# Nanobody substitutions at the surface of a nucleoside diphosphate hydrolase

The target is a nucleoside diphosphate hydrolase from Entomoplasmataceae, or possibly one domain of it. The site spans strands, helices and loops bearing acidic, basic and hydrophobic side chains.

Target sequence: MEILDLYDCNKIKTGKTMIRGEKVPNGYYRLVVKIAIFNSRNEMLIQRINKSPSYPSIFKWFDKWDISVSGSATTGDNSWQAAQREVKEELGLIISFENQVPKMSFTWSDGFIDIYIKENFDVDLKTLTLQPEEVAEVKWASKEQVLNLISKKEFVAWKPEIIELLFKRDSKDGTLNIKK

Starting nanobody: QVQLVESGGGSVQAGGSLRLSCAASGSVSDLDVMGWFRQAPGKEREGVAALIISDGPTYYANSVKGRFTVSLDNAKNTVYLQMNSLKPEDTALYYCAAVEDDGWPFGPRDATFYWGQGTQVTVSA

Modelled complex:
């Protein structure tokens, strides 16, 4: 049973908590962290979500692909602490995000989503220690492969525009890069 | 918000049949999965059957495969559980559940469930 901190609409911890998986109380927000890991060939590490014993009736739903890591910040985490913890727990990787701000942040009706990016991470995927209860398998995927999985409903339903932004994150000074 | 109302529970002899209904109302267009859970006295709640609304795949617990069938009436936003060849061990409080597919914001591991209040099924030996 995991306990989550609740935030107000200004992304400030309220001192109240909730049990993960229960409805977020009206007027409160939780924090989700997401991590996209890229190798030097601009391929994203993607994971296939393992079945949860708590949700046998939605097995098909949990058999989808997702970005490298996604998870909830738990009580006591700040954003980058949650990102580091989730990468280690799910993939067995030690990647520092210490004191970094997320590359992208989004506000949702009952939560905040902080996205961290690790670039040029050329690891042999066979050396990863996957958390067997949460991660069924991993692979490197191109942008086109990810978008194809989304179109077939075999990937978490990310907006394609956000996936494209994650892959084209190399814009100089925040401006659009015209194709060379 | 989604509201779920179960009906169709009751008492039946072993070998008999019951059909449970769950009507969904409110913001139902965002629902991805509907299904049934049950809780017997002194046991943890367990999944029984589920249906993915958009493309219709069904899932069953091993203990009910071949005996139970989940189905959906999209026109009525109602999911059904047809329970055949009932056994005393099927006696439980049966809950309808629904899950929204918010997609990328929270993902499957942090899904929010909507729950009905439950309907009792009692199977006599």
């Amino acid at each position: 049973m995991e306990i989550l901190d609740l935030y107000d609409c200004n992304k400030i911890k309220t001192g109240k908590t909730m049990i993960r998986g229960e409805k977020v109380p009206n007027g409160y927000y939780r924090l989700v962290v997401k991590i996209a890991i890229f190798n030097s060939r601009n391929e994203m590490l993607i994971q296939r979500i393992n079945k949860s014993p708590s949700y046998p009736s939605i097995f098909k739903w949990f058999d989808k692909w997702d970005i490298s890591v996604s998870g909830s910040a738990t009580t006591g985490d700040n954003s980058w602490q949650a990102a580091q913890r989730e990468v280690k727990e799910e993939l067995g990787l030690i990647i520092s995000f210490e004191n970094q701000v997320p590359k992208m942040s989004f506000t949702w009706s009952d939560g905040f989503i902080d996205i961290y990016i690790k670039e040029n991470f050329d690891v042999d995927l066979k050396t990863l220690t996957l958390q067997p209860e949460e991660v069924a398998e991993v692979k490197w995927a191109s942008k086109e492969q990810v978008l194809n999985l989304i179109s077939k409903k075999e990937f978490v339903a990310w907006k394609p525009e956000i996936i494209e932004l994650l892959f084209k994150r190399d814009s100089k000074d925040g401006t659009l890069n015209i194709k060379k | 918000q989604v509201q779920l109302v179960e009906s169709g529970g009751g008492s039946v002899q072993a070998g008999g049949s019951l059909r449970l209904s769950c009507a969904a109302s409110g913001s139902v267009s965002d629902l991805d999965v509907m299904g049934w859970f049950r809780q017997a006295p002194g046991k943890e709640r367990e999944g029984v059957a589920a249906l993915i609304i958009s493309d219709g795949p069904t899932y069953y617990a091993n203990s009910v495969k071949g005996r139970f069938t989940v189905s959906l009436d999209n026109a009525k936003n109602t999911v059904y559980l047809q329970m055949n060849s009932l056994k005393p061990e099927d006696t439980a409080l049966y809950y309808c559940a629904a899950v929204e597919d918010d997609g990328w914001p929270f993902g499957p591991r942090d899904a929010t469930f909507y729950w009905g209040q439950g309907t009792q099924v009692t199977v006599s030996a």

Both the structures and the changes in binding are computed, not measured. Numbering is sequential along each chain, with no antibody scheme applied. Each candidate is built on, and compared with, the best design so far. The starting nanobody has no reliably predicted pose.

## CDR3 around positions 107 to 110

Arginine in place of Gly107 is predicted to improve binding and is carried forward. A defined pose emerges, in which the arginine forms salt bridges with target Asp66 and Glu90, hydrogen-bonds to Gln47 and the Ile67 backbone, and lies against Ile49 and Ser70. A long, positive side chain plausibly anchors the loop in this acidic pocket.

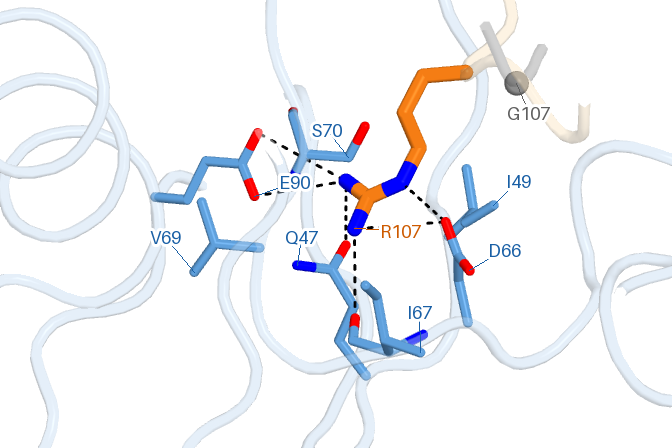
Arginine in place of Gly107 near target Gln47, Asp66 and Glu90, with the old residue gray, the new one orange and the target's residues blue. Throughout, dashed lines are the polar contacts of just the one model drawn; the discussion ignores those that don't recur across predictions.

The next candidate has proline in place of Ile52, asparagine in place of Asp102 and tryptophan in place of Arg107. The calculation strongly disfavors it and yields no dependable pose. Tryptophan cannot supply the arginine's salt bridges, a likely cause, though the other substitutions may contribute.

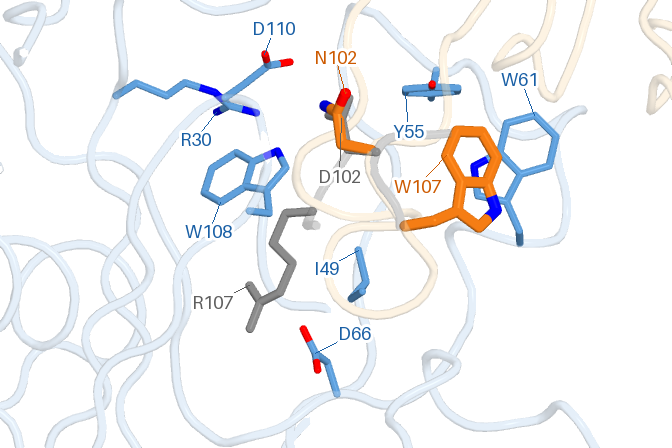
Tryptophan in place of Arg107 and asparagine in place of Asp102, laid onto the earlier pose near target Asp66 and Asp110.

Threonine in place of Val99, proline in place of Arg107 and serine in place of Arg109 are together predicted to impair binding. The pose is again uncertain. Val99 had no stable contact, but Arg109 paired with target Glu86, Glu90 and Glu134, so this candidate gives up both charges facing the acidic region.

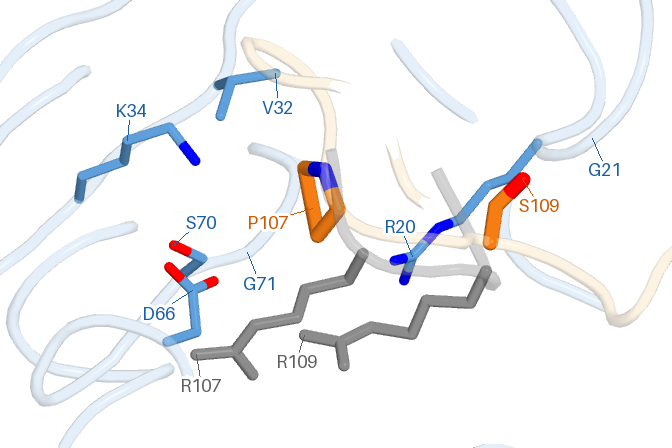
Proline in place of Arg107 and serine in place of Arg109, with target Arg20, Asp66 and Ser70.

Combining leucine in place of Ala50, tryptophan in place of Pro108 and glutamine in place of Asp110 is disfavored by the calculation. The leucine reaches target Ile58, and the tryptophan adds Ser52 to the existing Tyr55 contact. Glutamine, however, loses the aspartate's salt bridge to target Arg20 and hydrogen bond to Ser72, bonding to Ser70 instead. Binder Arg109 also loses Glu86 and the Ser70 backbone. These polar losses may outweigh the added packing.

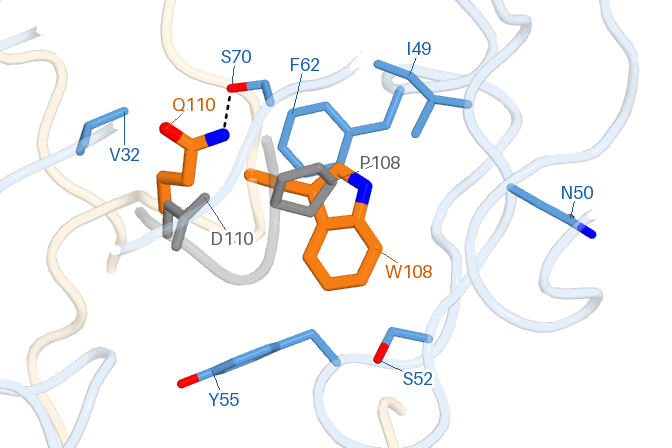
Glutamine in place of Asp110 and tryptophan in place of Pro108, with target Ser52, Tyr55 and Ser70.

With phenylalanine in place of Tyr59 and glutamate in place of Arg109, predicted binding is essentially unchanged, and the pair is not kept. The ring at position 59 moves from target Ile58 to Phe59. Glutamate forfeits the arginine's salt bridges and sits near the like-charged target Glu134. Relief of repulsion from target Arg20 and a new salt bridge between binder Asp55 and target Lys153 may compensate, but the contacts do not fully explain this tolerance.

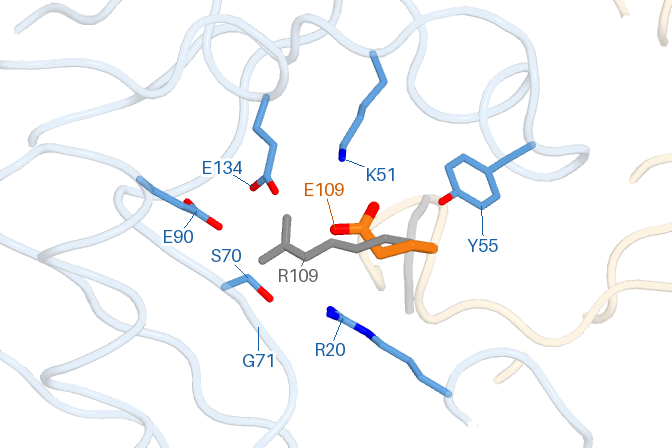
Glutamate in place of Arg109, with target Arg20, Tyr55, Glu90 and Glu134.

Aspartate in place of Arg107 is predicted to impair binding severely, leaving no reliable pose. This lone substitution puts a short, negative side chain where arginine paired with target Asp66 and Glu90, supporting the inference that the pocket needs positive charge and reach.

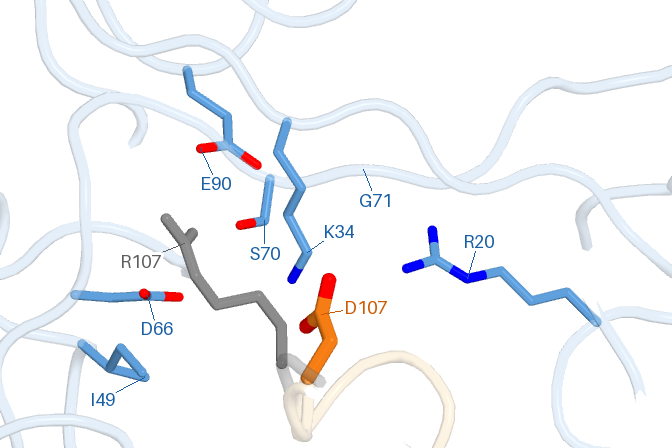
Aspartate in place of Arg107, with target Lys34, Asp66 and Glu90.

## The CDR3 flanks and CDR2

The calculation disfavors phenylalanine in place of Asp102 together with glutamine in place of Phe113. Position 102 exchanges an unfavorable approach to target Asp110 for contact with Phe62, while position 113 leaves target Tyr55 for Pro56 and the Gly21 backbone. The pose shifts, drawing binder Trp104 off target Ile113 and binder Pro105 off Val156 and Trp158. The new contacts apparently do not make up for this.

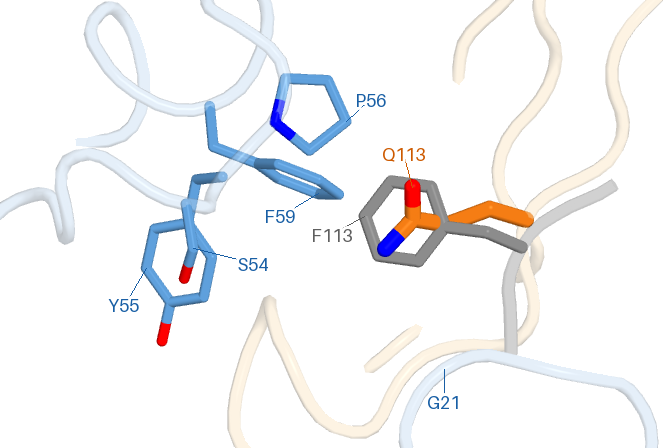
Glutamine in place of Phe113, with target Gly21, Tyr55 and Pro56.

Lysine in place of Arg109 and serine in place of Thr112 are jointly favored by the calculation, and both are retained. Lysine keeps the salt bridges to target Glu86, Glu90 and Glu134 and adds a backbone hydrogen bond to Arg20. Serine stays against target Lys23 and gains a hydrogen bond to the Glu22 backbone. The smaller side chains may fit better, although binder Asp110 loses its salt bridge to Arg20 and neither substitution is tested alone.

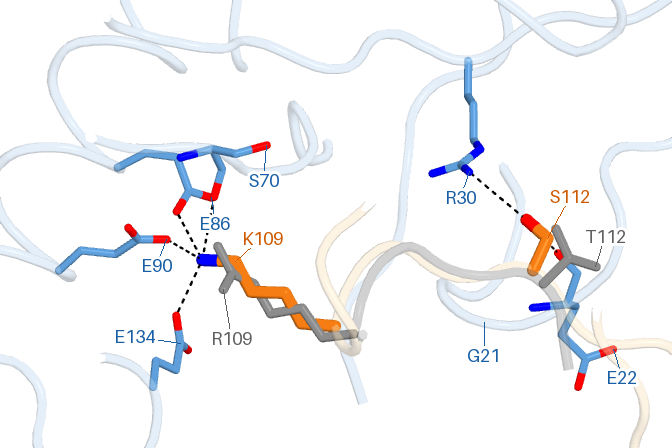
Lysine in place of Arg109 and serine in place of Thr112, with target Glu22, Glu86, Glu90 and Glu134.

A candidate with leucine in place of Tyr59 and threonine in place of Asp110 is predicted to impair binding. Leucine keeps contact with target Phe62 and trades Ser57 for Ile58. Threonine rests against target Val32, Ser70 and Gly71 but lacks the aspartate's hydrogen bonds to Ser72, and binder Lys109 loses Glu134. The thinner polar network is a plausible cause.

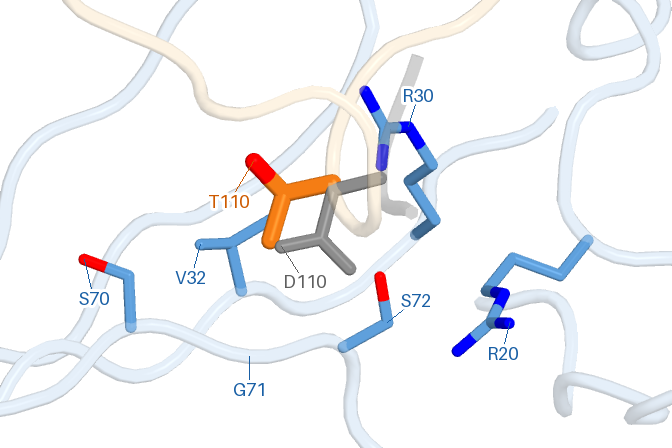
Threonine in place of Asp110, with target Val32, Ser70, Gly71 and Ser72.

Arginine in place of Ile52 makes no appreciable difference to predicted binding and is not adopted. Isoleucine lay against target Lys60, whereas arginine only grazes it and Ile58. Nearby contacts rearrange, with gains and losses that seem to cancel.

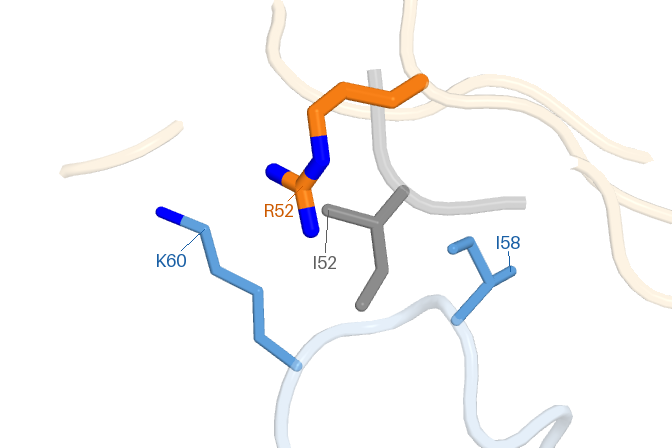
Arginine in place of Ile52, with target Ile58 and Lys60.

Leucine in place of Ala111 is predicted to improve binding and joins the best design so far. Both residues touch target Phe59, but the larger aliphatic side chain probably covers more of its ring. Binder Lys109 also gains contact with target Arg20.

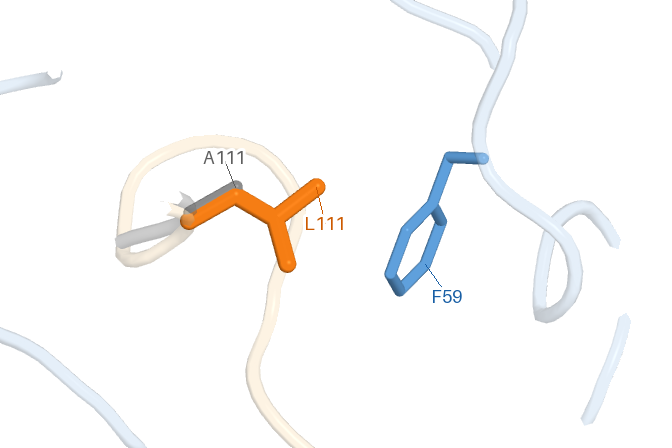
Leucine in place of Ala111, with target Phe59.

Isoleucine in place of Asp110 is disfavored by the calculation. It keeps the backbone hydrogen bond to target Arg30 and meets Val32, Ser70 and Gly71. Yet it cannot form the aspartate's hydrogen bonds to Ser72, or the Arg20 salt bridge that has returned in the best design so far. As glutamine and threonine also lose Ser72, the position appears to suit a short carboxylate.

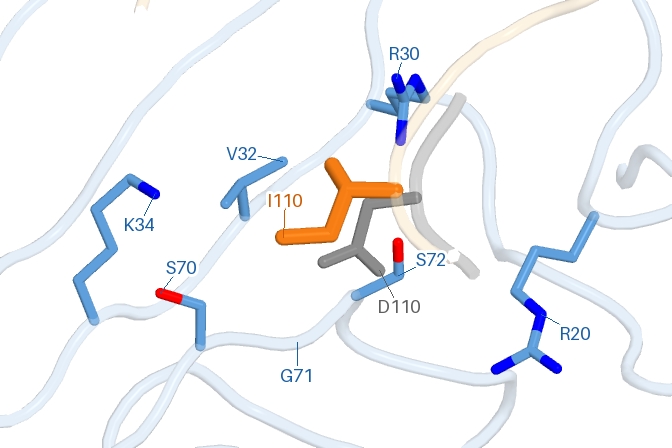
Isoleucine in place of Asp110, with target Arg20, Arg30, Val32 and Ser72.

Serine in place of Ala50 leaves predicted binding about level and is set aside. It stays against target Ile58 and adds a hydrogen bond to that residue's backbone, while binder Lys109 loses its contacts with target Arg20, perhaps offsetting the gain.

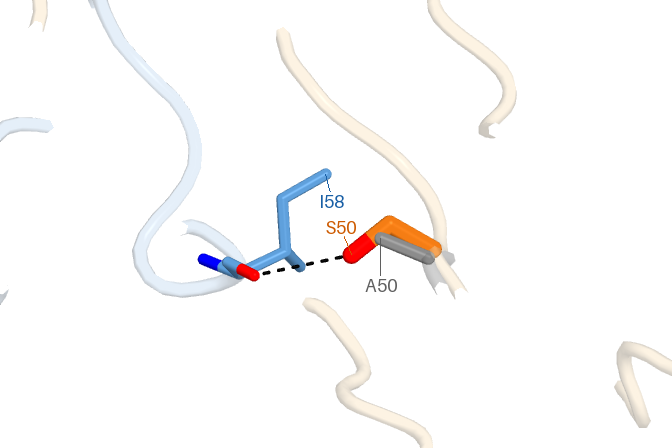
Serine in place of Ala50, with target Ile58.

## The CDR3 segment facing target Trp108 and Trp158

Phenylalanine in place of Tyr59, threonine in place of Glu100 and tryptophan in place of Pro105 are collectively predicted to impair binding. The phenylalanine touches target Ile58, and threonine gives up the salt bridge to Lys23. Tryptophan reaches beyond the proline's Trp158 contact to target Phe106, Ile113 and Ile162, but binder Trp104 loses target Phe106 and Trp108. The two indoles may compete for one hydrophobic patch.

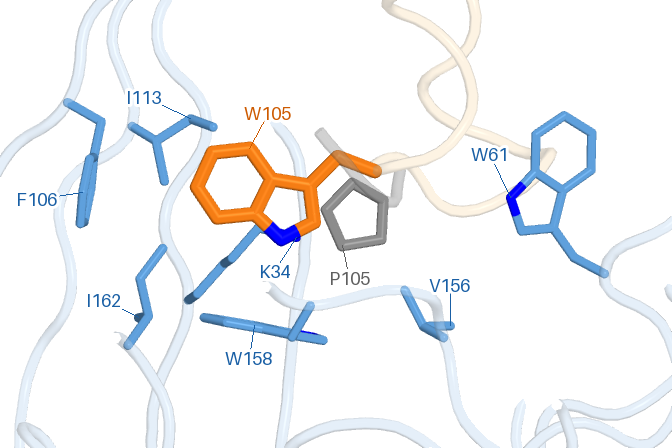
Tryptophan in place of Pro105, with target Phe106, Ile113, Trp158 and Ile162.

The calculation heavily disfavors tyrosine in place of Asp102 combined with threonine in place of Pro105 and methionine in place of Tyr114. In a shifted pose, the new tyrosine only brushes target Trp108, and methionine loses Lys23. Threonine lacks the proline's contacts with target Val156 and Trp158 and its backbone hydrogen bond to Lys34. Proline may help shape the loop, although its role is not isolated.

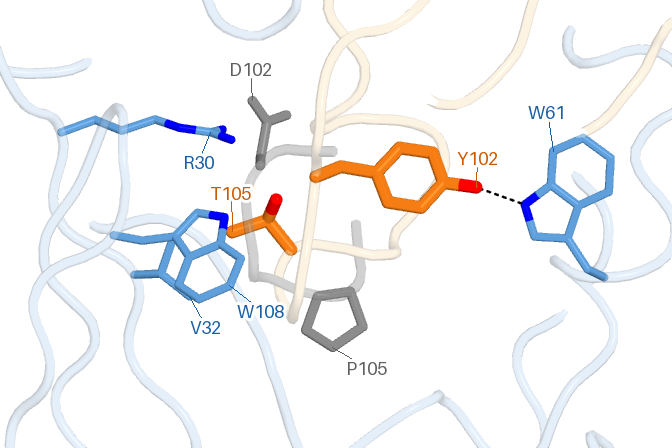
Threonine in place of Pro105 and tyrosine in place of Asp102, with the old binder laid onto the new pose near target Arg30, Val32 and Trp108.

Serine in place of Ala50, aspartate in place of Gly103 and isoleucine in place of Phe106 are together predicted to improve binding, and all are kept. Serine again bonds to the target Ile58 backbone. Where glycine had no stable contact, aspartate lies against target Trp108 and hydrogen-bonds to Ser109. Isoleucine gives up target Val32 and Ile113, keeps Trp108 and gains a backbone hydrogen bond to Trp61. Since the serine alone was neutral, the CDR3 substitutions probably matter more, though their shares are unknown.

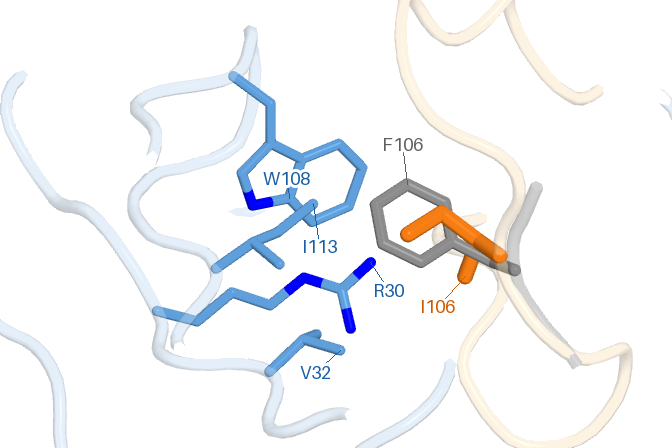
Isoleucine in place of Phe106, with target Val32, Trp108 and Ile113.

## The complete interface

This last candidate is the best overall, with a confidently modelled interface and far better predicted binding than the start. It carries Ser50, Asp103, Ile106, Arg107, Lys109, Leu111 and Ser112.

Final nanobody: QVQLVESGGGSVQAGGSLRLSCAASGSVSDLDVMGWFRQAPGKEREGVASLIISDGPTYYANSVKGRFTVSLDNAKNTVYLQMNSLKPEDTALYYCAAVEDDDWPIRPKDLSFYWGQGTQVTVSA

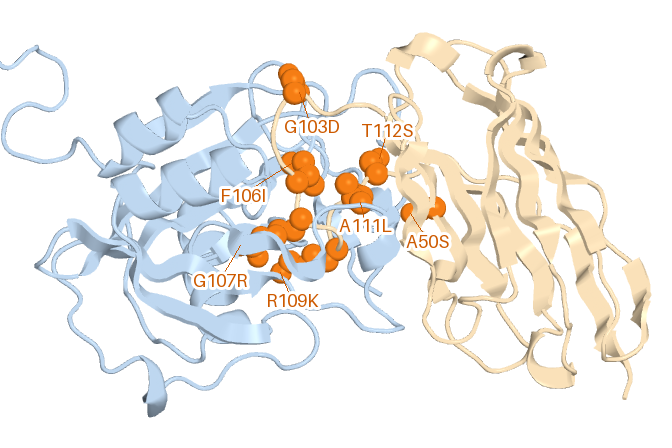
The whole final complex, with the target pale blue, the binder pale orange and side chains that differ from the start as orange spheres.

The predictions favor a CDR3 that combines matched charges with hydrophobic packing. The clearest preferences are arginine at binder position 107, facing target Asp66 and Glu90, and aspartate at 110, facing Arg20 and Ser72. Lysine suits the glutamate cluster around position 109, though charge there appears less critical.

Binder Trp104 and Pro105 cover the hydrophobic patch around target Trp158, with Asp103 and Ile106 against target Trp108. Leucine is preferred to alanine at 111, near target Phe59 and Lys60, and serine at 112 can bond to the Glu22 backbone. CDR2 positions 50 and 52 tolerate the single substitutions tried. The calculations argue against removing the positive charge at 107 or the carboxylate at 110 and, less conclusively, against replacing Pro105 or placing an aromatic residue at 102.